# Mutating a minibinder against a NUDIX hydrolase

The target is a NUDIX hydrolase from Chengkuizengella, possibly one domain of a larger protein.

Target sequence: MRPIKNITKAAITLNDKILLTKNKDKDGDYFLLPSEPQKSGEQLRVTLKRGFTTKSGYEIDVHEMLYVKEYMAEYYDNPEWEKETHQVDYYFKCNFSKDEITNANKLNLDKNIYEWIDLEALDGVRVYPEDLENILKYGHS

The starting design is a helical minibinder of 65 residues: QSEEERRRRDELQSQLALRFLEAMRAMSARGLSPEERKAYVSRLREIEALPPAEAIKEVEALIAQ

Modelled complex:
């Protein structure tokens, strides 16, 4: 009855920083992991690699799954929700490919979209999921 | 019937996804300037809007360049 949406999330780290997408709402800036909804016919890792590279222009390698997190629309305070949402987020450890790192020119990511945040500073920024630091700390192969 | 059509669509999407990965790997290996990368990715996004069978051929042509 209710469709389940599968969303891939990239935990891309480099030099003790994590790459996040910058967003804004009425309360100011907030940060999300880069993500891509799964297409039918694609494996999750393929979806994430394709989605990130198409949006950013840079190739990543997708490694182990760190965590799986499930969301249900019932937790929204919106009784008029016409379509109940059931979403599963899959978190993967990722790195930029060796070729991207070894090219003479450094990564030229769009600073309007992306920001590098120190892993040690995550508890001081408005980031979602709110337990991202725990996912990164305790998630492993 | 419609399950066979869905299966064929998924098979084509799987093939297309692999070709996209090959194109993206080729882009990374070439060490393109930011401007050249933007053009390459823009072309890939145009190809993505095509029917999968046609998209596969266009990605293969892009890789061969």
């Amino acid at each position: 009855m209710r469709p389940i949406k599968n969303i891939t999330k990239a935990a891309i780290t480099l030099n003790d920083k994590i790459l996040l997408t910058k967003n804004k709402d009425k309360d100011g800036d907030y940060f999300l992991l880069p993500s891509e909804p799964q297409k039918s016919g694609e494996q999750l890792r393929v979806t994430l690699k394709r989605g990130f590279t198409t949006k950013s222009g840079y190739e990543i390698d997708v490694h182990e799954m760190l965590y799986v997190k499930e969301y249900m629309a019932e937790y929204y305070d919106n009784p008029e929700w016409e379509k109940e949402t059931h979403q599963v987020d899959y978190y993967f450890k990722c790195n930029f490919s060796k070729d991207e790192i070894t090219n003479a020119n450094k990564l030229n990511l769009d600073k309007n979209i992306y920001e590098w945040i120190d892993l040690e500073a995550l508890d001081g920024v408005r980031v979602y999921p709110e337990d991202l630091e725990n996912i990164l700390k305790y998630g492993h192969s | 019937q419609s399950e066979e059509e869905r299966r064929r669509r998924d098979e084509l999407q799987s093939q297309l996804a692999l070709r996209f990965l090959e194109a993206m790997r080729a882009m990374s290996a070439r060490g393109l300037s930011p401007e050249e990368r933007k053009a390459y990715v823009s072309r890939l996004r145009e190809i993505e809007a095509l029917p999968p069978a046609e998209a596969i051929k266009e990605v293969e042509a892009l890789i061969a360049q």

The target site centers on a helix carrying Val46, Lys49, Arg50, Thr53 and Thr54. On one side is a loop running from Lys39 to Gln43. On the other lie Gly57, Tyr58 and an acidic patch made of Glu59, Asp99 and Glu100. The binder meets this surface with its first two helices.

All structures here are predictions, and every outcome comes from scoring those models rather than from measurement. Each variant mutates the baseline, the best binder so far, and is compared with it.

## Asp10 to Asn and Arg37 to Ala

Binder Asp10 hydrogen bonds to target Ser40. Arg37, on the second helix, bonds to the target's Gly57 backbone, rests against Tyr58 and forms a salt bridge with Glu100. What happens when both charges go?

Result: The variant ranks lower, with no reliable placement on the target. Alanine cannot reproduce arginine's polar contacts, a plausible cause, though either mutation could be responsible.

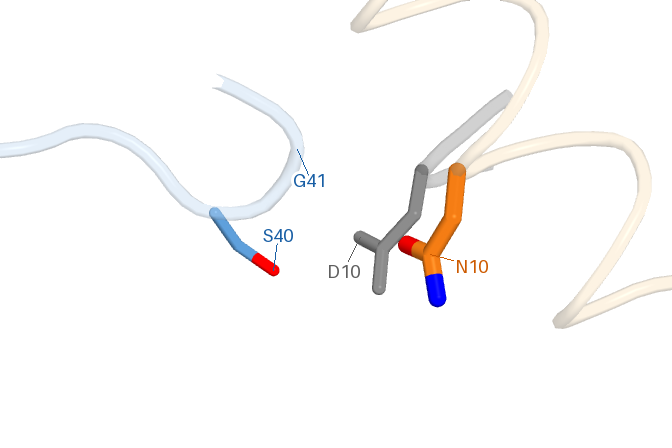
Asp10 to Asn near target Ser40 and Gly41, overlaid on the baseline pose, with the old side chain gray, the new one orange and target residues blue. The close-ups each come from a single predicted structure, whose polar contacts are dashed; some don't hold up in repeat predictions, and the text doesn't count them.

## Asp10 to Glu and Met24 to Gln

Binder Asp10 sits against target Ser40 and Gly41, while Met24 lies on target Arg50 and Thr53. How do a longer acid and a polar amide fare?

Result: The pair is computed to be unfavorable, and the binder's position becomes uncertain. Glutamate may overshoot Ser40, or glutamine may suit methionine's greasy contact poorly.

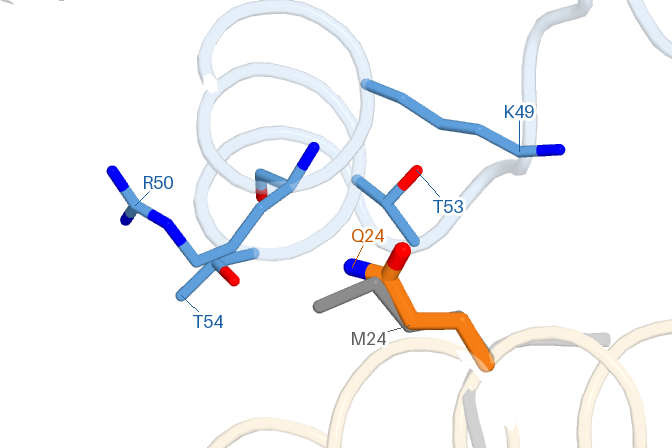
Met24 to Gln, overlaid on the baseline pose, near target Lys49, Arg50, Thr53 and Thr54.

## Ala29 to Glu

Binder Ala29, on the first helix, only grazes target Asp99. What does an acid do at this edge?

Result: It is expected to hurt, and no dependable complex emerges. Repulsion from Asp99 is a reasonable guess.

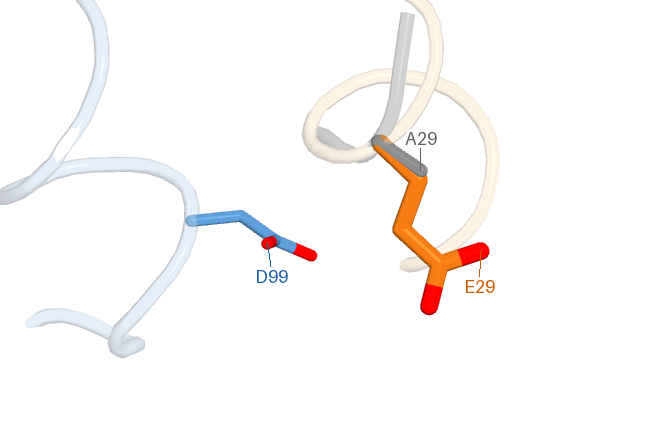
Ala29 to Glu beside target Asp99, overlaid on the baseline pose.

## Ser28 to Asp

Binder Ser28 hydrogen bonds to target Glu59 and Glu100. How does aspartate compare?

Result: This variant is inferior by the score, and its docking is uncertain. A hydroxyl can donate a hydrogen bond to a carboxylate. Charged aspartate cannot, and probably repels both glutamates.

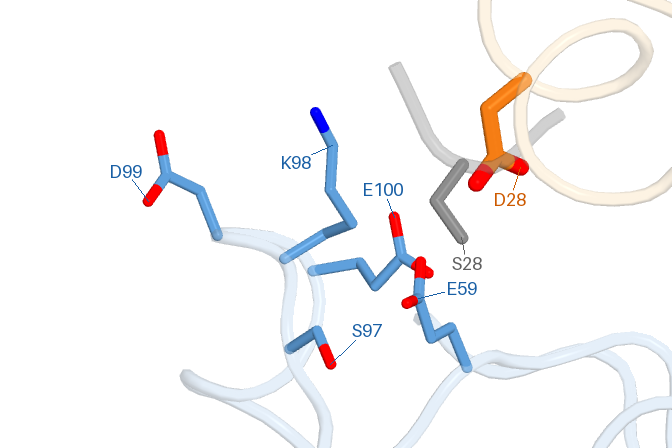
Ser28 to Asp among target Glu59, Ser97, Asp99 and Glu100.

## Leu21 to Ser and Arg25 to Phe

Binder Leu21 nestles against target Val46 and Lys49. One turn along, Arg25 forms salt bridges with target Glu59 and Asp99. What if the first becomes polar and the second aromatic?

Result: The variant ranks lower and finds no trustworthy position. It gives up both a hydrophobic side chain and a complementary charge, and either loss might matter.

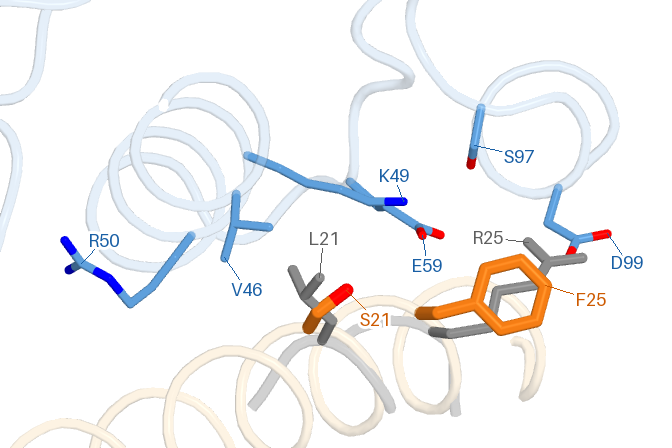
Leu21 to Ser and Arg25 to Phe, overlaid on the baseline pose, near target Val46, Lys49, Glu59 and Asp99.

## Ala17 to Ser

Binder Ala17, on the first helix, touches Glu42 in the target's loop. What does adding a hydroxyl do?

Result: The modelled interface improves, and Ser17 joins the baseline. It keeps the contact with target Glu42 and adds a hydrogen bond, while binder Gln13 loses its own bond to that residue. Binder Met24 also gains contact with target Thr54. Serine seems to supply a donor with very little extra bulk.

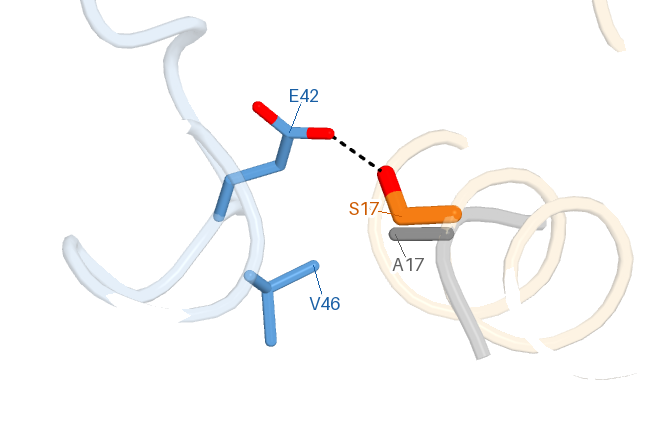
Ala17 to Ser beside target Glu42 and Val46.

## Glu48 to Tyr

On the second helix, binder Glu48 forms salt bridges with target Lys39 and Arg50. How does an aromatic ring fare between them?

Result: Tyrosine is computed to be unfavorable, leaving the complex poorly defined. The two basic residues probably need a negative partner.

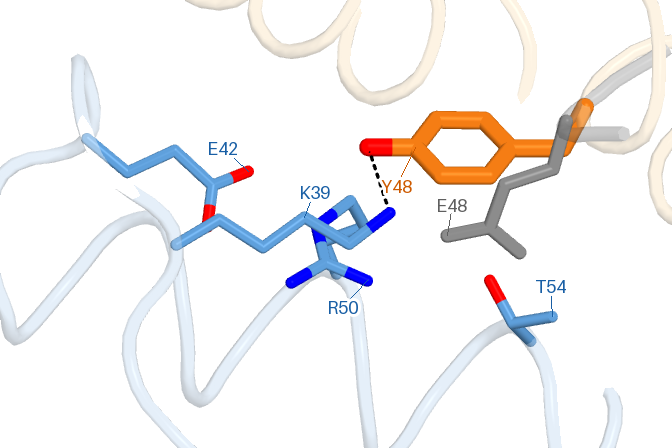
Glu48 to Tyr near target Lys39, Glu42, Arg50 and Thr54.

## Leu21 to Asp

In this baseline, binder Leu21 lies against target Val46, Lys49 and Arg50. What does an acid make of those neighbors?

Result: The variant ranks far lower, with no credible docking. Despite the positive charges nearby, leucine probably uses a hydrophobic surface formed by valine and the carbon stems of lysine and arginine. That would also fit the earlier variant containing Ser21.

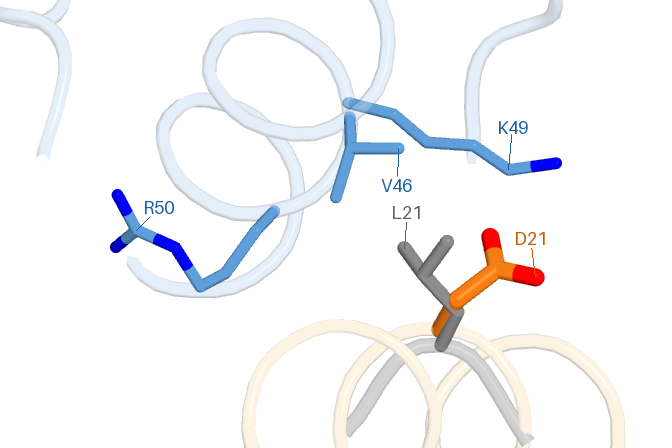
Leu21 to Asp, overlaid on the baseline pose, near target Val46, Lys49 and Arg50.

## Ser28 to Thr and Glu48 to Asp

Binder Ser28 now hydrogen bonds to target Glu59, Ser97 and Glu100, while Glu48 pairs with target Lys39 and Arg50. What comes of two conservative swaps?

Result: The pair is superior by the score, and both carry forward. Thr28 keeps the bond to target Glu59 and leans against Asp99 and Glu100. Asp48 retains both salt bridges, although binder Met24 loses touch with target Thr54. Each swap preserves its chemistry and may refine the fit, but their contributions cannot be separated.

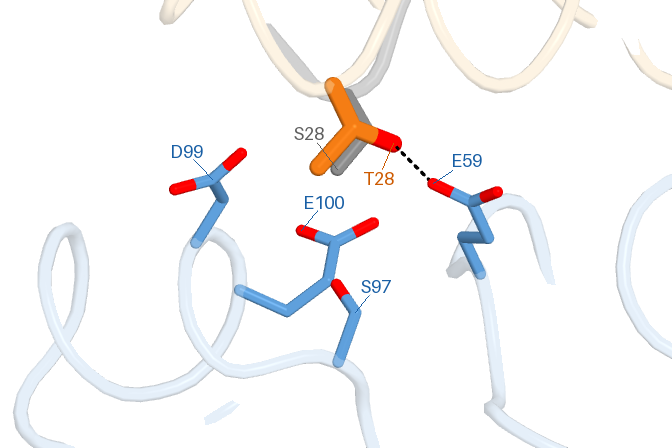
Ser28 to Thr among target Glu59, Ser97, Asp99 and Glu100.

## Ser17 to Val

Binder Ser17 touches and hydrogen bonds to target Glu42. How does a branched hydrophobic residue compare?

Result: Valine is expected to hurt badly, and the binder's placement becomes unreliable. Alanine docks without a hydroxyl, so the missing bond is probably not the whole story. Valine may crowd a tight spot.

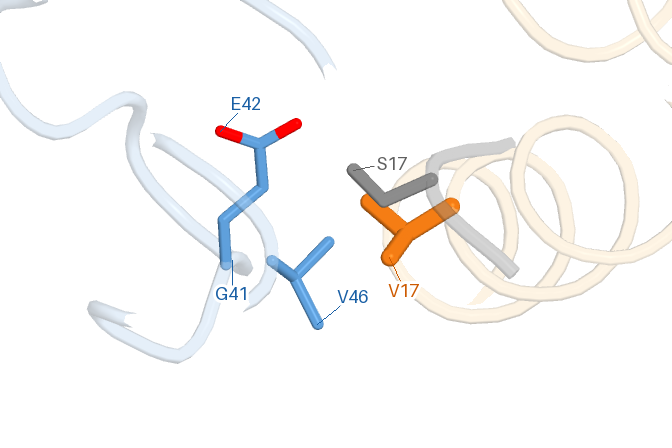
Ser17 to Val near target Gly41, Glu42 and Val46.

## Phe20 to Met

Binder Phe20, on the first helix, rests on target Arg50 and Thr54. What happens when a flexible chain replaces the ring?

Result: The variant ranks higher and becomes the baseline. Met20 only brushes target Thr54, while binder Leu21 regains contact with target Arg50. A slimmer side chain may let its neighbor settle, though the contacts alone do not clearly explain the gain.

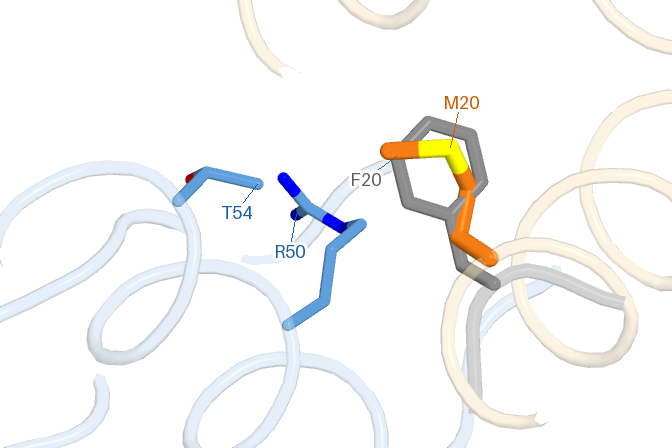
Phe20 to Met beside target Arg50 and Thr54.

## Arg25 to Ile and Asp48 to Glu

Binder Arg25 forms a salt bridge with target Glu59, and Asp48 does so with target Lys39 and Arg50. What if one turns hydrophobic and the other lengthens?

Result: The variant is far inferior by the score, with no convincing bound arrangement. Glu48 makes both salt bridges in earlier baselines, so losing Arg25 is the likelier cause, although it is not tested alone.

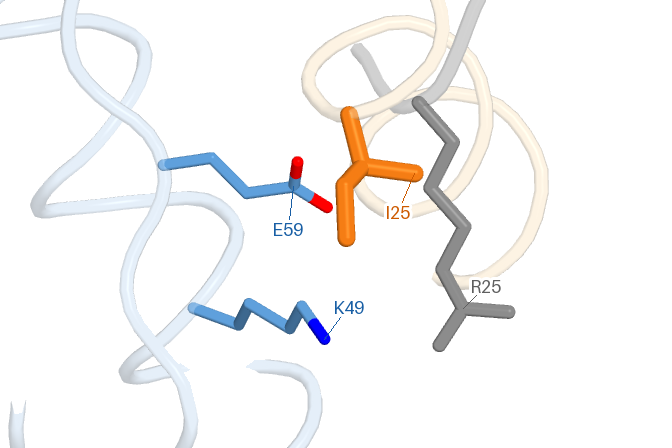
Arg25 to Ile, overlaid on the baseline pose, near target Lys49 and Glu59.

## Asp10 to Glu and Arg45 to Ile

Binder Asp10 hydrogen bonds to target Ser40. Arg45, on the second helix, bonds to the backbone of target Thr54 and Lys55. How do these replacements fare together?

Result: They are computed to be strongly unfavorable, and the docking is unresolved. Isoleucine's side chain cannot donate hydrogen bonds, but Glu10 also appears in an earlier lower-ranked variant, so both remain suspects.

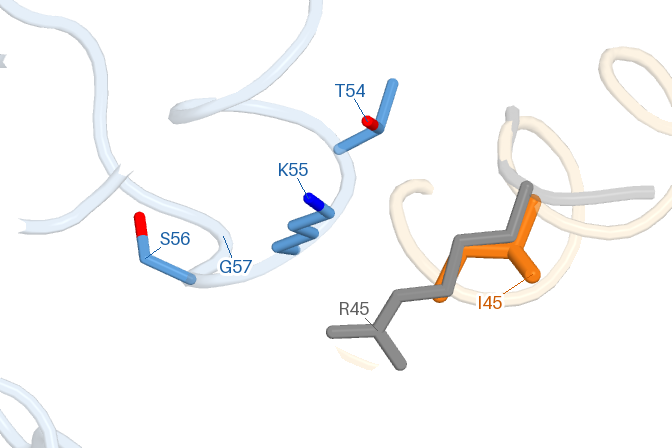
Arg45 to Ile, overlaid on the baseline pose, near target Thr54, Lys55, Ser56 and Gly57.

## Leu16 to Ala and Leu18 to Tyr

On the first helix, binder Leu16 has no consistent target contact, and Leu18 just skims target Val46. What follows from shrinking one and enlarging the other?

Result: The modelled interface improves, and both mutations enter the baseline. Tyr18 lies against target Val46 and hydrogen bonds to Gln43, while Ala16 makes no lasting contact. Binder Asp48 gains a backbone hydrogen bond with target Lys39 but also nears the like-charged Glu36. Tyrosine's ring and hydroxyl offer the visible explanation, though Ala16 could contribute indirectly.

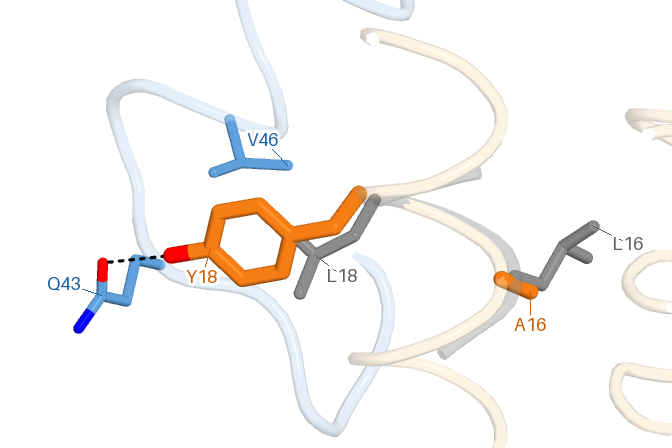
Leu16 to Ala and Leu18 to Tyr, with target Gln43 and Val46.

## Gln13 to Ile and Asp48 to Thr

Binder Gln13 touches target Lys39. Asp48 pairs with target Lys39 and Arg50, touches Thr54 and sits close to Glu36. What do isoleucine and a neutral threonine bring?

Result: The modelled interface deteriorates sharply. Ile13 still touches target Lys39, but Thr48 hardly reaches Lys39, Arg50 or Thr54, and binder Arg45 loses its bond to the target's Lys55 backbone. The lost salt bridges probably outweigh any relief from Glu36, although Ile13 may share responsibility.

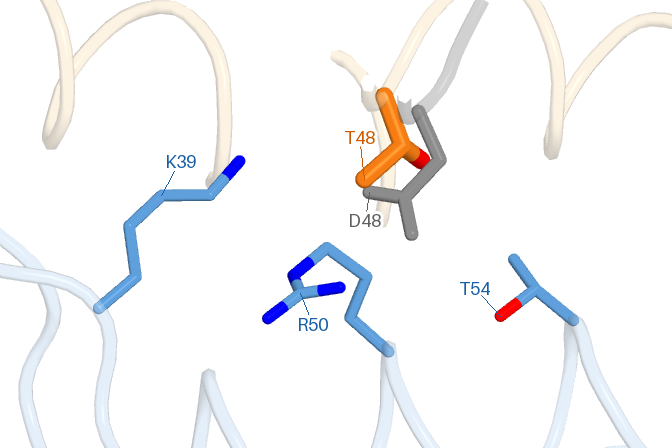
Asp48 to Thr near target Lys39, Arg50 and Thr54.

## Ser17 to Asn

Binder Ser17 hydrogen bonds to target Glu42. How does a larger donor compare?

Result: Asparagine ranks far lower. It keeps the bond and also touches target Val46, but binder Tyr18 loses contact with Val46, and binder Leu21 with target Arg50. As with valine, size is the likely problem: the extra bulk seems to disturb its neighbors' packing.

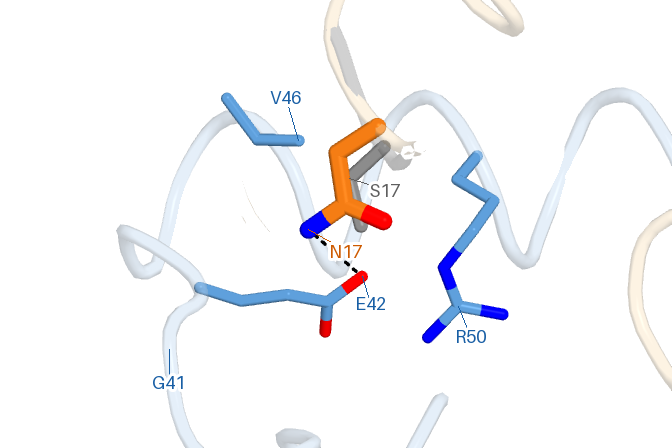
Ser17 to Asn near target Gly41, Glu42, Val46 and Arg50.

## The overall best design

The best design carries Leu16 to Ala, Ala17 to Ser, Leu18 to Tyr, Phe20 to Met, Ser28 to Thr and Glu48 to Asp. It ranks far higher than the start, and its interface is predicted with confidence.

Final sequence: QSEEERRRRDELQSQASYRMLEAMRAMTARGLSPEERKAYVSRLREIDALPPAEAIKEVEALIAQ

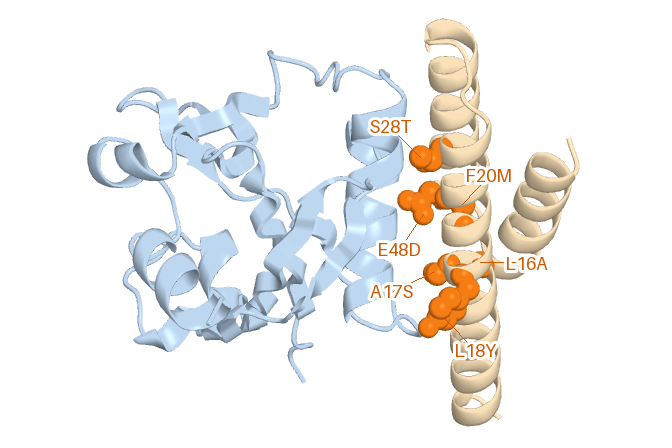
The final complex, with the target pale blue, the binder pale orange and side chains that differ from the start as orange spheres.

## What this target wants

At the center, the predictions favor hydrophobic binder residues: Leu21 against target Val46, Lys49 and Arg50, and Met24 against Arg50 and Thr53. Binder position 20 does better with methionine than phenylalanine. Position 17 favors a small donor, serine, for target Glu42. Binder Tyr18, introduced together with Ala16, reaches both Val46 and Gln43 on the target.

Around this center, the models favor complementary polar groups: an acid at binder position 48 for target Lys39 and Arg50, and a hydroxyl at 28 for the acidic patch. They also keep binder Asp10 for target Ser40, Arg25 for Glu59, Arg37 for Glu100 and the Gly57 backbone, and Arg45 for the Thr54 and Lys55 backbone. These residues, like Met24, are changed only in pairs, so their individual importance is less certain.

The predictions argue against acids at binder positions 21, 28 and 29, side chains larger than serine at 17, and neutral replacements at 48.